# Mutations at the interface of a nanobody designed against LuxU

The target was LuxU, a phosphorelay protein of bacterial quorum sensing. The site was a largely helical surface, rich in threonine, serine, glutamine and acidic side chains.

Target sequence: MKFMNRDKLEQLTREIGQDNIPTLLGIFTGELVTYQTQLSKGDLAEKMTYMKEICHALKSSAASFGAESLCEFAIDIDAQVKGGKLQEDQSKVDRMLENLSETHTCYLEFLESIK

Starting nanobody (VHH) sequence: QVQLVESGGALVQPGGSLRLSCAASGFTSNDFNMRWYRQAPGKEREWVAGILISSGSKSYEDSVEGRFTISRDDARNTVYLQMNSLKPEDTAVYYCTKTVLDVEVEVQINYWGQGTQVTVSS

Computed backbone of the complex, before any changes:
Amino acid sequence: MKFMNRDKLEQLTREIGQDNIPTLLGIFTGELVTYQTQLSKGDLAEKMTYMKEICHALKSSAASFGAESLCEFAIDIDAQVKGGKLQEDQSKVDRMLENLSETHTCYLEFLESIK
Amino acid sequence: QVQLVESGGALVQPGGSLRLSCAASGFTSNDFNMRWYRQAPGKEREWVAGILISSGSKSYEDSVEGRFTISRDDARNTVYLQMNSLKPEDTAVYYCTKTVLDVEVEVQINYWGQGTQVTVSS
């Protein structure tokens, strides 16, 4: 799965217009940094609670921007929450942090290229 | 501070192989995500491959999956890109990058090397 699906991103650009896309990408990349910094704070229980919240939100936002790897991770976590199967697990937090970082880098590079 | 030095770029024939290296130095080298990007002439930089430190998971851009392999040598703070079955469309400058998250300032900082040229031509 891709961190950034360029075909989806080009489709989004056509739908909303080239003048609007930098603003949306700025909001999206800003959210990814916020998620990373907040997920890095607190004890494991607090991190797991926050991860559940952002995964629920990320299912739609990551899909809209073509962030497929992040979207699939978020869907998997959200399904585990709904099934009552999600246990406290620092390795899952670390995987989310790395996925957020990789996704952010891809979208920031794209955003800088169209400015 | 981080310094990234790529090497291994060369001219090769289609179907050939190359191994790129990226040596990282600096105080942040112990805990970092490293990745390869490439930029073909007249095109934007595009992500090629990445390796996640926490899990060791590797991921690849679709057009290179099965042909390219990313790996790391922790003792040398070096990441590699083994490129097999090279095609003319793989011609590009290849960059390695490394990311640092500053939690207190809430910024992600990306460090880039200078790049190494790969040319695949008959």
């Amino acid at each position: 799965m891709k961190f950034m699906n360029r075909d989806k991103l080009e489709q989004l650009t056509r739908e909303i217009g080239q003048d609007n896309i930098p603003t949306l990408l700025g909001i999206f990349t800003g959210e990814l940094v916020t998620y990373q910094t907040q997920l890095s704070k607190g004890d494991l229980a607090e991190k797991m609670t926050y991860m559940k919240e952002i995964c629920h939100a990320l299912k739609s936002s990551a899909a809209s921007f073509g962030a497929e790897s992040l979207c699939e991770f978020a869907i998997d976590i959200d399904a585990q929450v709904k099934g009552g199967k999600l246990q406290e697990d620092q390795s899952k937090v670390d995987r989310m942090l790395e996925n957020l970082s990789e996704t952010h880098t891809c979208y920031l590079e794209f955003l800088e290229s169209i400015k | 501070q981080v310094q990234l030095v790529e090497s291994g770029g060369a001219l090769v024939q289609p179907g050939g192989s190359l191994r790129l290296s990226c040596a990282a130095s600096g105080f942040t080298s112990n805990d970092f995500n490293m990745r390869w990007y490439r930029q073909a002439p007249g095109k934007e930089r595009e992500w090629v491959a990445g390796i996640l430190i926490s899990s060791g998971s590797k991921s690849y851009e679709d057009s290179v999956e099965g042909r390219f392999t990313i790996s790391r040598d922790d003792a040398r703070n070096t990441v590699y890109l083994q490129m097999n079955s090279l095609k003319p469309e793989d011609t590009a400058v290849y960059y390695c990058t490394k990311t640092v998250l500053d939690v207190e300032v809430e910024v992600q900082i990306n460090y880039w090397g200078q790049g190494t040229q790969v040319t695949v031509s008959s």

All structures and outcomes below were computational predictions, not measurements. Residues are numbered sequentially along each chain rather than by an antibody scheme. Each candidate was built on, and compared with, the best design so far, called the template.

In the starting model, the binder's CDR3 loop lay against target Gln36 and Thr37 and reached target Ser101, His104 and Thr105. CDR1 formed a salt bridge with target Glu102, CDR2 touched target Glu98, and the framework met target Phe3, Arg6 and Glu109.

## 1. L101T

L101T in CDR3 reduced predicted binding. Binder Leu101 had packed against target Gln36, whereas the candidate could not be placed with confidence. Threonine is shorter and more polar, and probably could not cover the same surface.

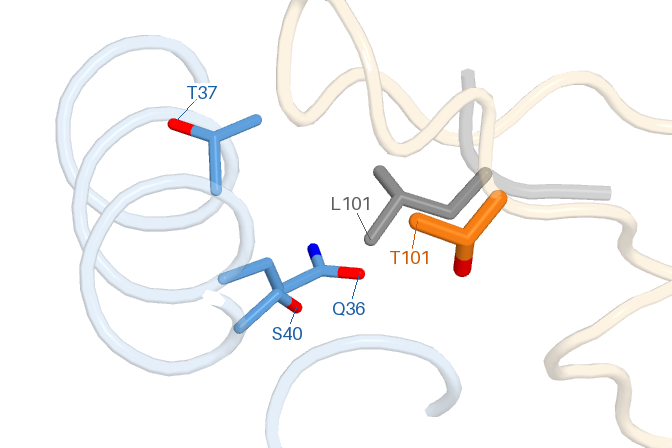
L101T overlaid on the template pose near target Gln36, Thr37 and Ser40, with the old side chain gray, the new one orange and target residues blue. Throughout, dashed lines are the polar contacts of just the one model drawn; the discussion ignores those that don't recur across predictions.

## 2. E106Y

E106Y in CDR3 was predicted to destabilize the complex. Binder Glu106 had rested on target Thr37, and no reliable pose emerged with tyrosine. A rigid aromatic ring may be harder to fit there than a flexible glutamate.

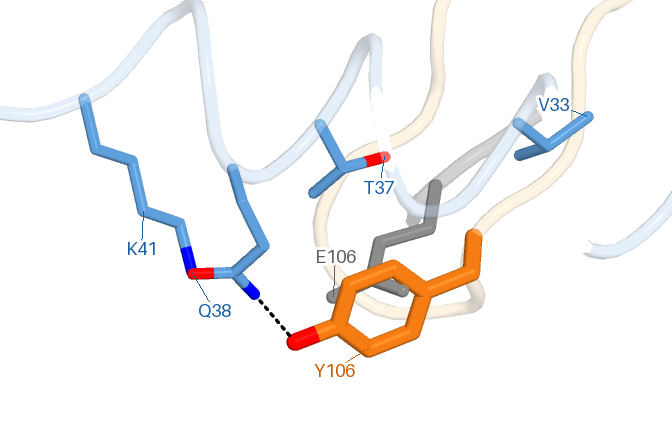
E106Y beside target Val33, Thr37, Gln38 and Lys41.

## 3. I53H and E106W

Together, I53H in CDR2 and E106W in CDR3 reduced predicted binding. Binder Ile53 had made no consistent target contact, while Glu106 had touched target Thr37. The candidate's pose was uncertain. Aromatic bulk at position 106 was again a possible cause, but neither mutation was tested alone.

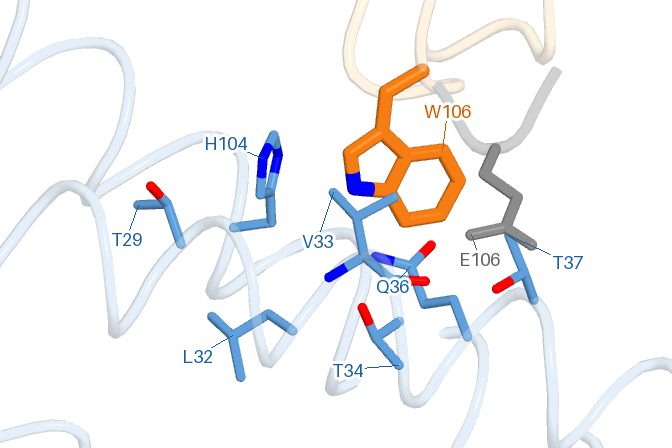
E106W overlaid on the template pose near target Val33, Thr34, Gln36 and Thr37.

## 4. L52H

Predicted binding was reduced by L52H in CDR2. Binder Leu52 had lain against target Glu98, and the histidine candidate had no dependable pose. Leucine can pack on the hydrocarbon part of an acidic side chain, a role that a polar ring may fill less well.

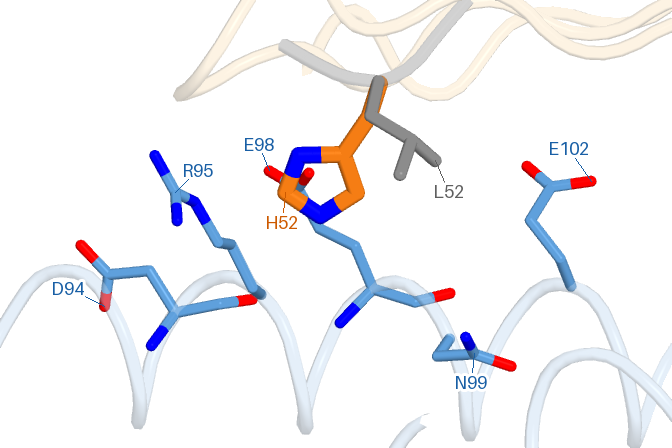
L52H overlaid on the template pose near target Asp94, Arg95, Glu98 and Glu102.

## 5. E106S

E106S improved predicted binding. Binder Glu106 had packed against target Thr37, whereas serine only grazed target Val33 and Thr34. Elsewhere, binder Phe32 gained packing against target Leu97 and Ser101, and binder Arg35 gained a hydrogen bond to target Thr105 while losing its packing against target Glu102. The benefit may therefore have been indirect, with the smaller side chain letting CDR1 settle differently. This candidate became the template.

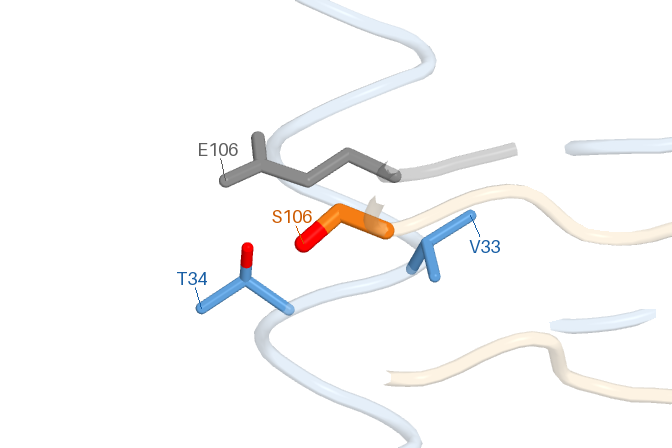
E106S near target Val33 and Thr34, with the previous binder overlaid on the new pose.

## 6. S55H

S55H in CDR2 was predicted to destabilize the complex strongly. In the template, binder Ser55 hydrogen-bonded to target Asp94. The candidate's placement was unresolved. Histidine can also donate a hydrogen bond, but its ring probably could not match the short reach of the serine hydroxyl.

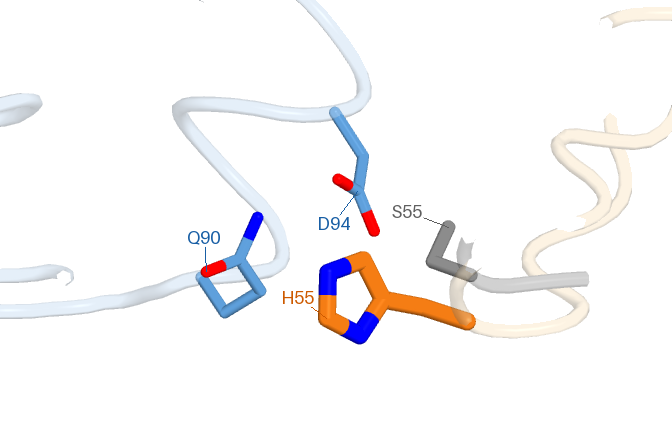
S55H beside target Gln90 and Asp94.

## 7. L101A

With L101A, predicted binding was greatly reduced. Alanine removed most of the side chain that had rested on target Gln36, and no reliable complex was modelled. Together with L101T, this suggested that binder position 101 needed leucine's nonpolar reach.

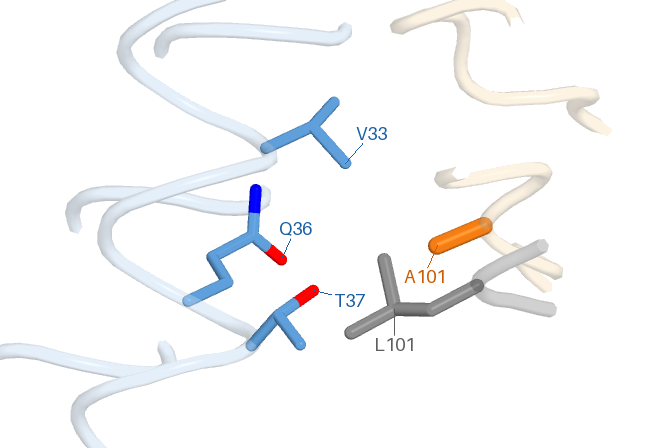
L101A overlaid on the template pose near target Val33, Gln36 and Thr37.

## 8. N33Y and R35H

The CDR1 pair N33Y and R35H reduced predicted binding. Binder Asn33 had hydrogen-bonded to target Glu98 and Ser101. Binder Arg35 had formed a salt bridge with target Glu102 and a hydrogen bond to target Thr105. The new contacts could not be established. Histidine, shorter and mostly neutral, would be a poor substitute in a salt bridge, although the tyrosine may also have contributed.

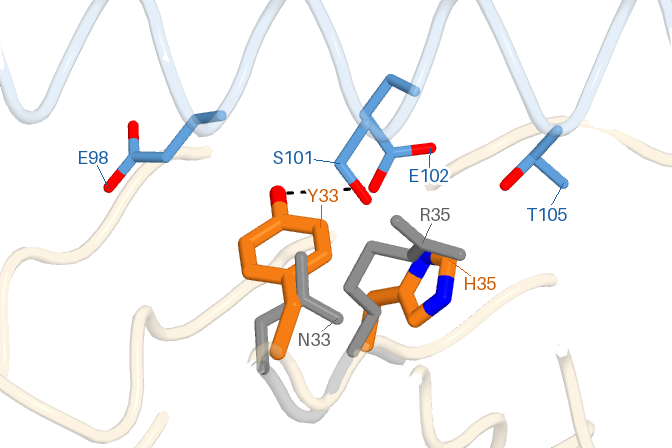
N33Y and R35H beside target Glu98, Ser101, Glu102 and Thr105.

## 9. S55A

S55A sharply reduced predicted binding. It deleted the binder hydroxyl that had bonded to target Asp94 and left the pose in doubt. Because both a larger and a smaller replacement fared badly, crowding alone was an unlikely explanation, and the hydrogen bond itself probably mattered.

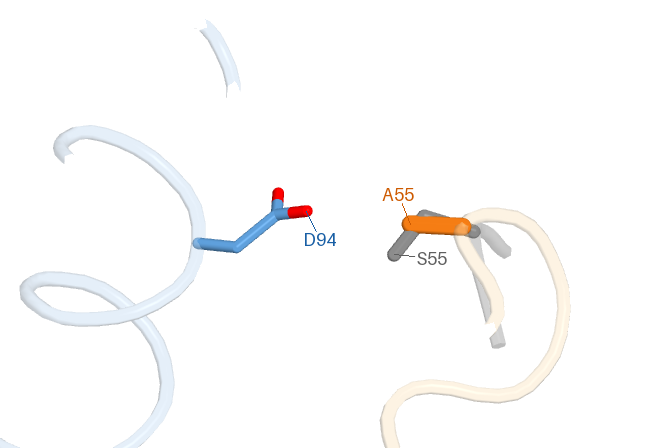
S55A overlaid on the template pose beside target Asp94.

## 10. Q108R

Q108R in CDR3 was predicted to destabilize the complex. Binder Gln108 had hydrogen-bonded to target Gln36, His104, Thr105 and the Ser101 backbone, while packing against Ser101 and His104. Arginine yielded no trustworthy pose. A glutamine amide both donates and accepts hydrogen bonds, so the longer, donor-only arginine side chain probably mismatched this network.

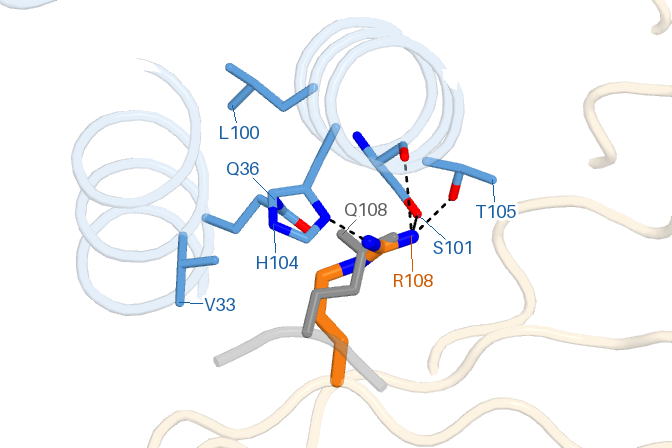
Q108R among target Gln36, Ser101, His104 and Thr105.

## 11. S106F and Q108N

Combining S106F with Q108N greatly reduced predicted binding. Binder Ser106 had only brushed target Val33 and Thr34, while binder Gln108 had held the network just described. The candidate could not be positioned reliably. Asparagine's amide may have fallen short of its partners, and phenylalanine again put a ring at position 106, but the effects could not be separated.

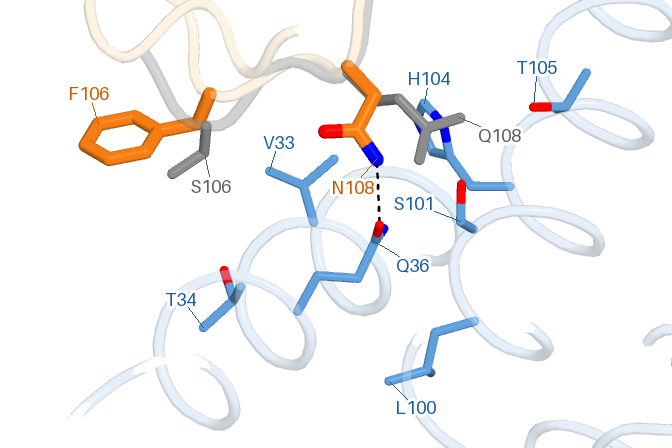
S106F and Q108N near target Val33, Thr34, Gln36, Ser101, His104 and Thr105.

## 12. S57Y

S57Y in CDR2 was predicted to stabilize the complex. Binder Ser57 had packed against target Asp94, and tyrosine kept that contact while extending to target Arg95. Its broad ring plausibly covered more of the helix surface, and aromatic rings generally pack well against arginine. The mutation joined E106S in the template.

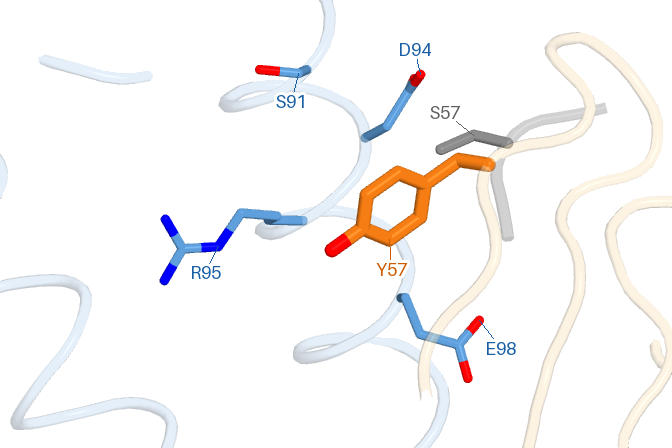
S57Y beside target Ser91, Asp94, Arg95 and Glu98.

## 13. Q108R

Applied to the Tyr57 template, Q108R reduced predicted binding severely. Binder Gln108 had still bonded to target Gln36, His104, Thr105 and the Ser101 backbone, and arginine again left the pose uncertain. The added CDR2 packing apparently could not compensate for disturbing this network.

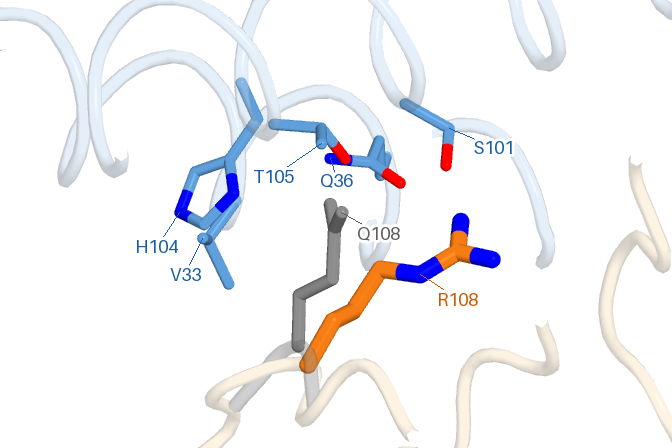
Q108R overlaid on the template pose among target Gln36, Ser101, His104 and Thr105.

## 14. N33E and S106E

Predicted binding was improved by N33E with S106E. Binder Glu33 kept the hydrogen bond to target Ser101 but lost the one to target Glu98, placing like charges close together. Binder Ser106 had only skimmed target Val33 and Thr37, whereas the restored glutamate hydrogen-bonded to target Thr34 and Gln38 and packed against Thr34 and Thr37.

Those gains may have outweighed any repulsion, although neither mutation was isolated. Glu106 had lacked these hydrogen bonds in the starting design, suggesting that its value depended on the rest of the binder. Both mutations were carried forward.

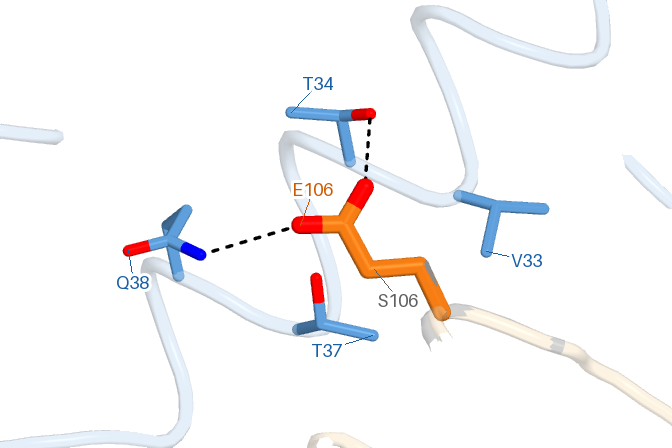
S106E beside target Val33, Thr34, Thr37 and Gln38.

## 15. E33T and V103Q

E33T, paired with V103Q in CDR3, was predicted to destabilize the complex. Binder Thr33 removed the charge near target Glu98, but lost the hydrogen bond to target Ser101 and scarcely reached either residue. Binder Gln103 rested on target Thr37, as valine had.

Binder Arg35 also lost its hydrogen bonds to target Thr105 and the Ser101 backbone, and binder Leu101 lost its packing against target Thr37. These losses may have cost more than the charge relief gained, and the template was retained.

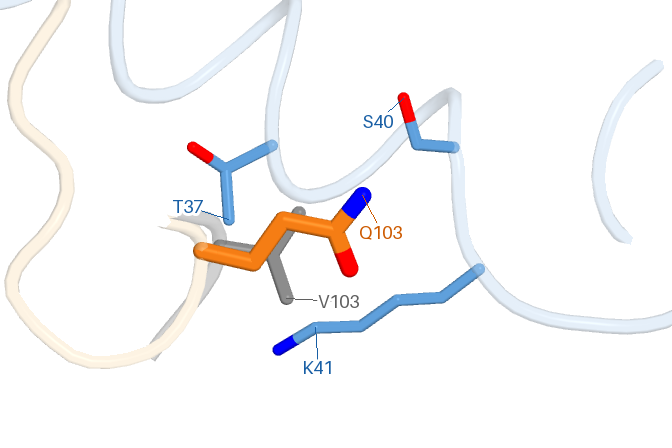
V103Q beside target Thr37, Ser40 and Lys41.

## 16. E33Y and E106D

E33Y with E106D reduced predicted binding. Binder Tyr33 traded the hydrogen bond to target Ser101 for bonds to target Glu98 and Glu102, and packed against each of these residues. The shorter binder Asp106 bonded to target Thr34 and Thr37, but lost the Gln38 bond and the Thr34 packing.

Binder Arg35 lost its hydrogen bonds to target Ser101. Around target Glu102, binder Tyr37 lost packing, Arg35 gained it and Trp47 gained a hydrogen bond, while binder Gln108 newly touched target Val33. This mixed exchange did not clearly explain the outcome.

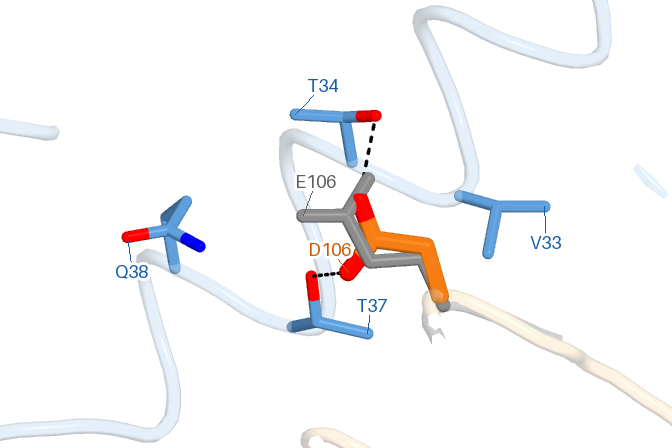
E106D beside target Val33, Thr34, Thr37 and Gln38.

## Final design and what the site favored

Candidate 14 was the best design overall. With position 106 back to glutamate, it differed from the start only by N33E and S57Y. Its predicted binding was greatly improved over the start, and its interface was modelled with moderate confidence.

Final sequence: QVQLVESGGALVQPGGSLRLSCAASGFTSNDFEMRWYRQAPGKEREWVAGILISSGYKSYEDSVEGRFTISRDDARNTVYLQMNSLKPEDTAVYYCTKTVLDVEVEVQINYWGQGTQVTVSS

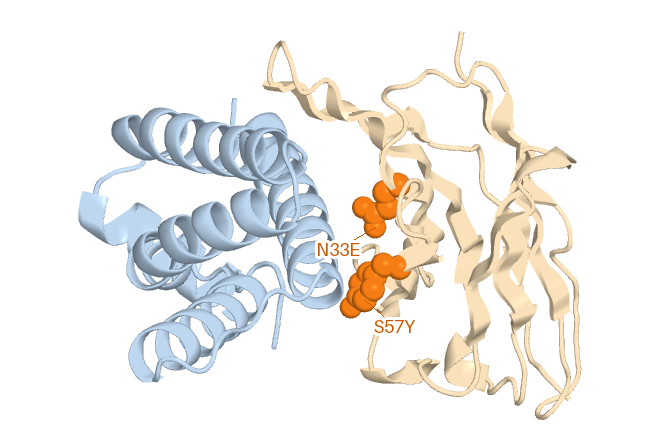
The final complex, with the target pale blue, the binder pale orange and the side chains that differ from the start as orange spheres.

The predictions favored polar side chains of suitable reach: binder Gln108 among target Gln36, Ser101, His104 and Thr105, and binder Ser55 at target Asp94. Binder Arg35 linked target Ser101, Glu102 and Thr105, although it was never mutated alone. For packing, the predictions favored leucine at binder positions 52 and 101, and tyrosine at 57 against target Asp94 and Arg95. The unmutated framework added salt bridges from binder Glu44 to target Arg6 and from binder Arg45 to target Glu109.

Glutamates at binder positions 33 and 106 were favored as a pair on the Tyr57 template, although serine had been preferred at 106 in the starting background. The predictions argued against shortening binder Leu101, replacing Ser55 or Gln108, or putting histidine at 52, and every candidate with an aromatic residue at 106 had reduced predicted binding.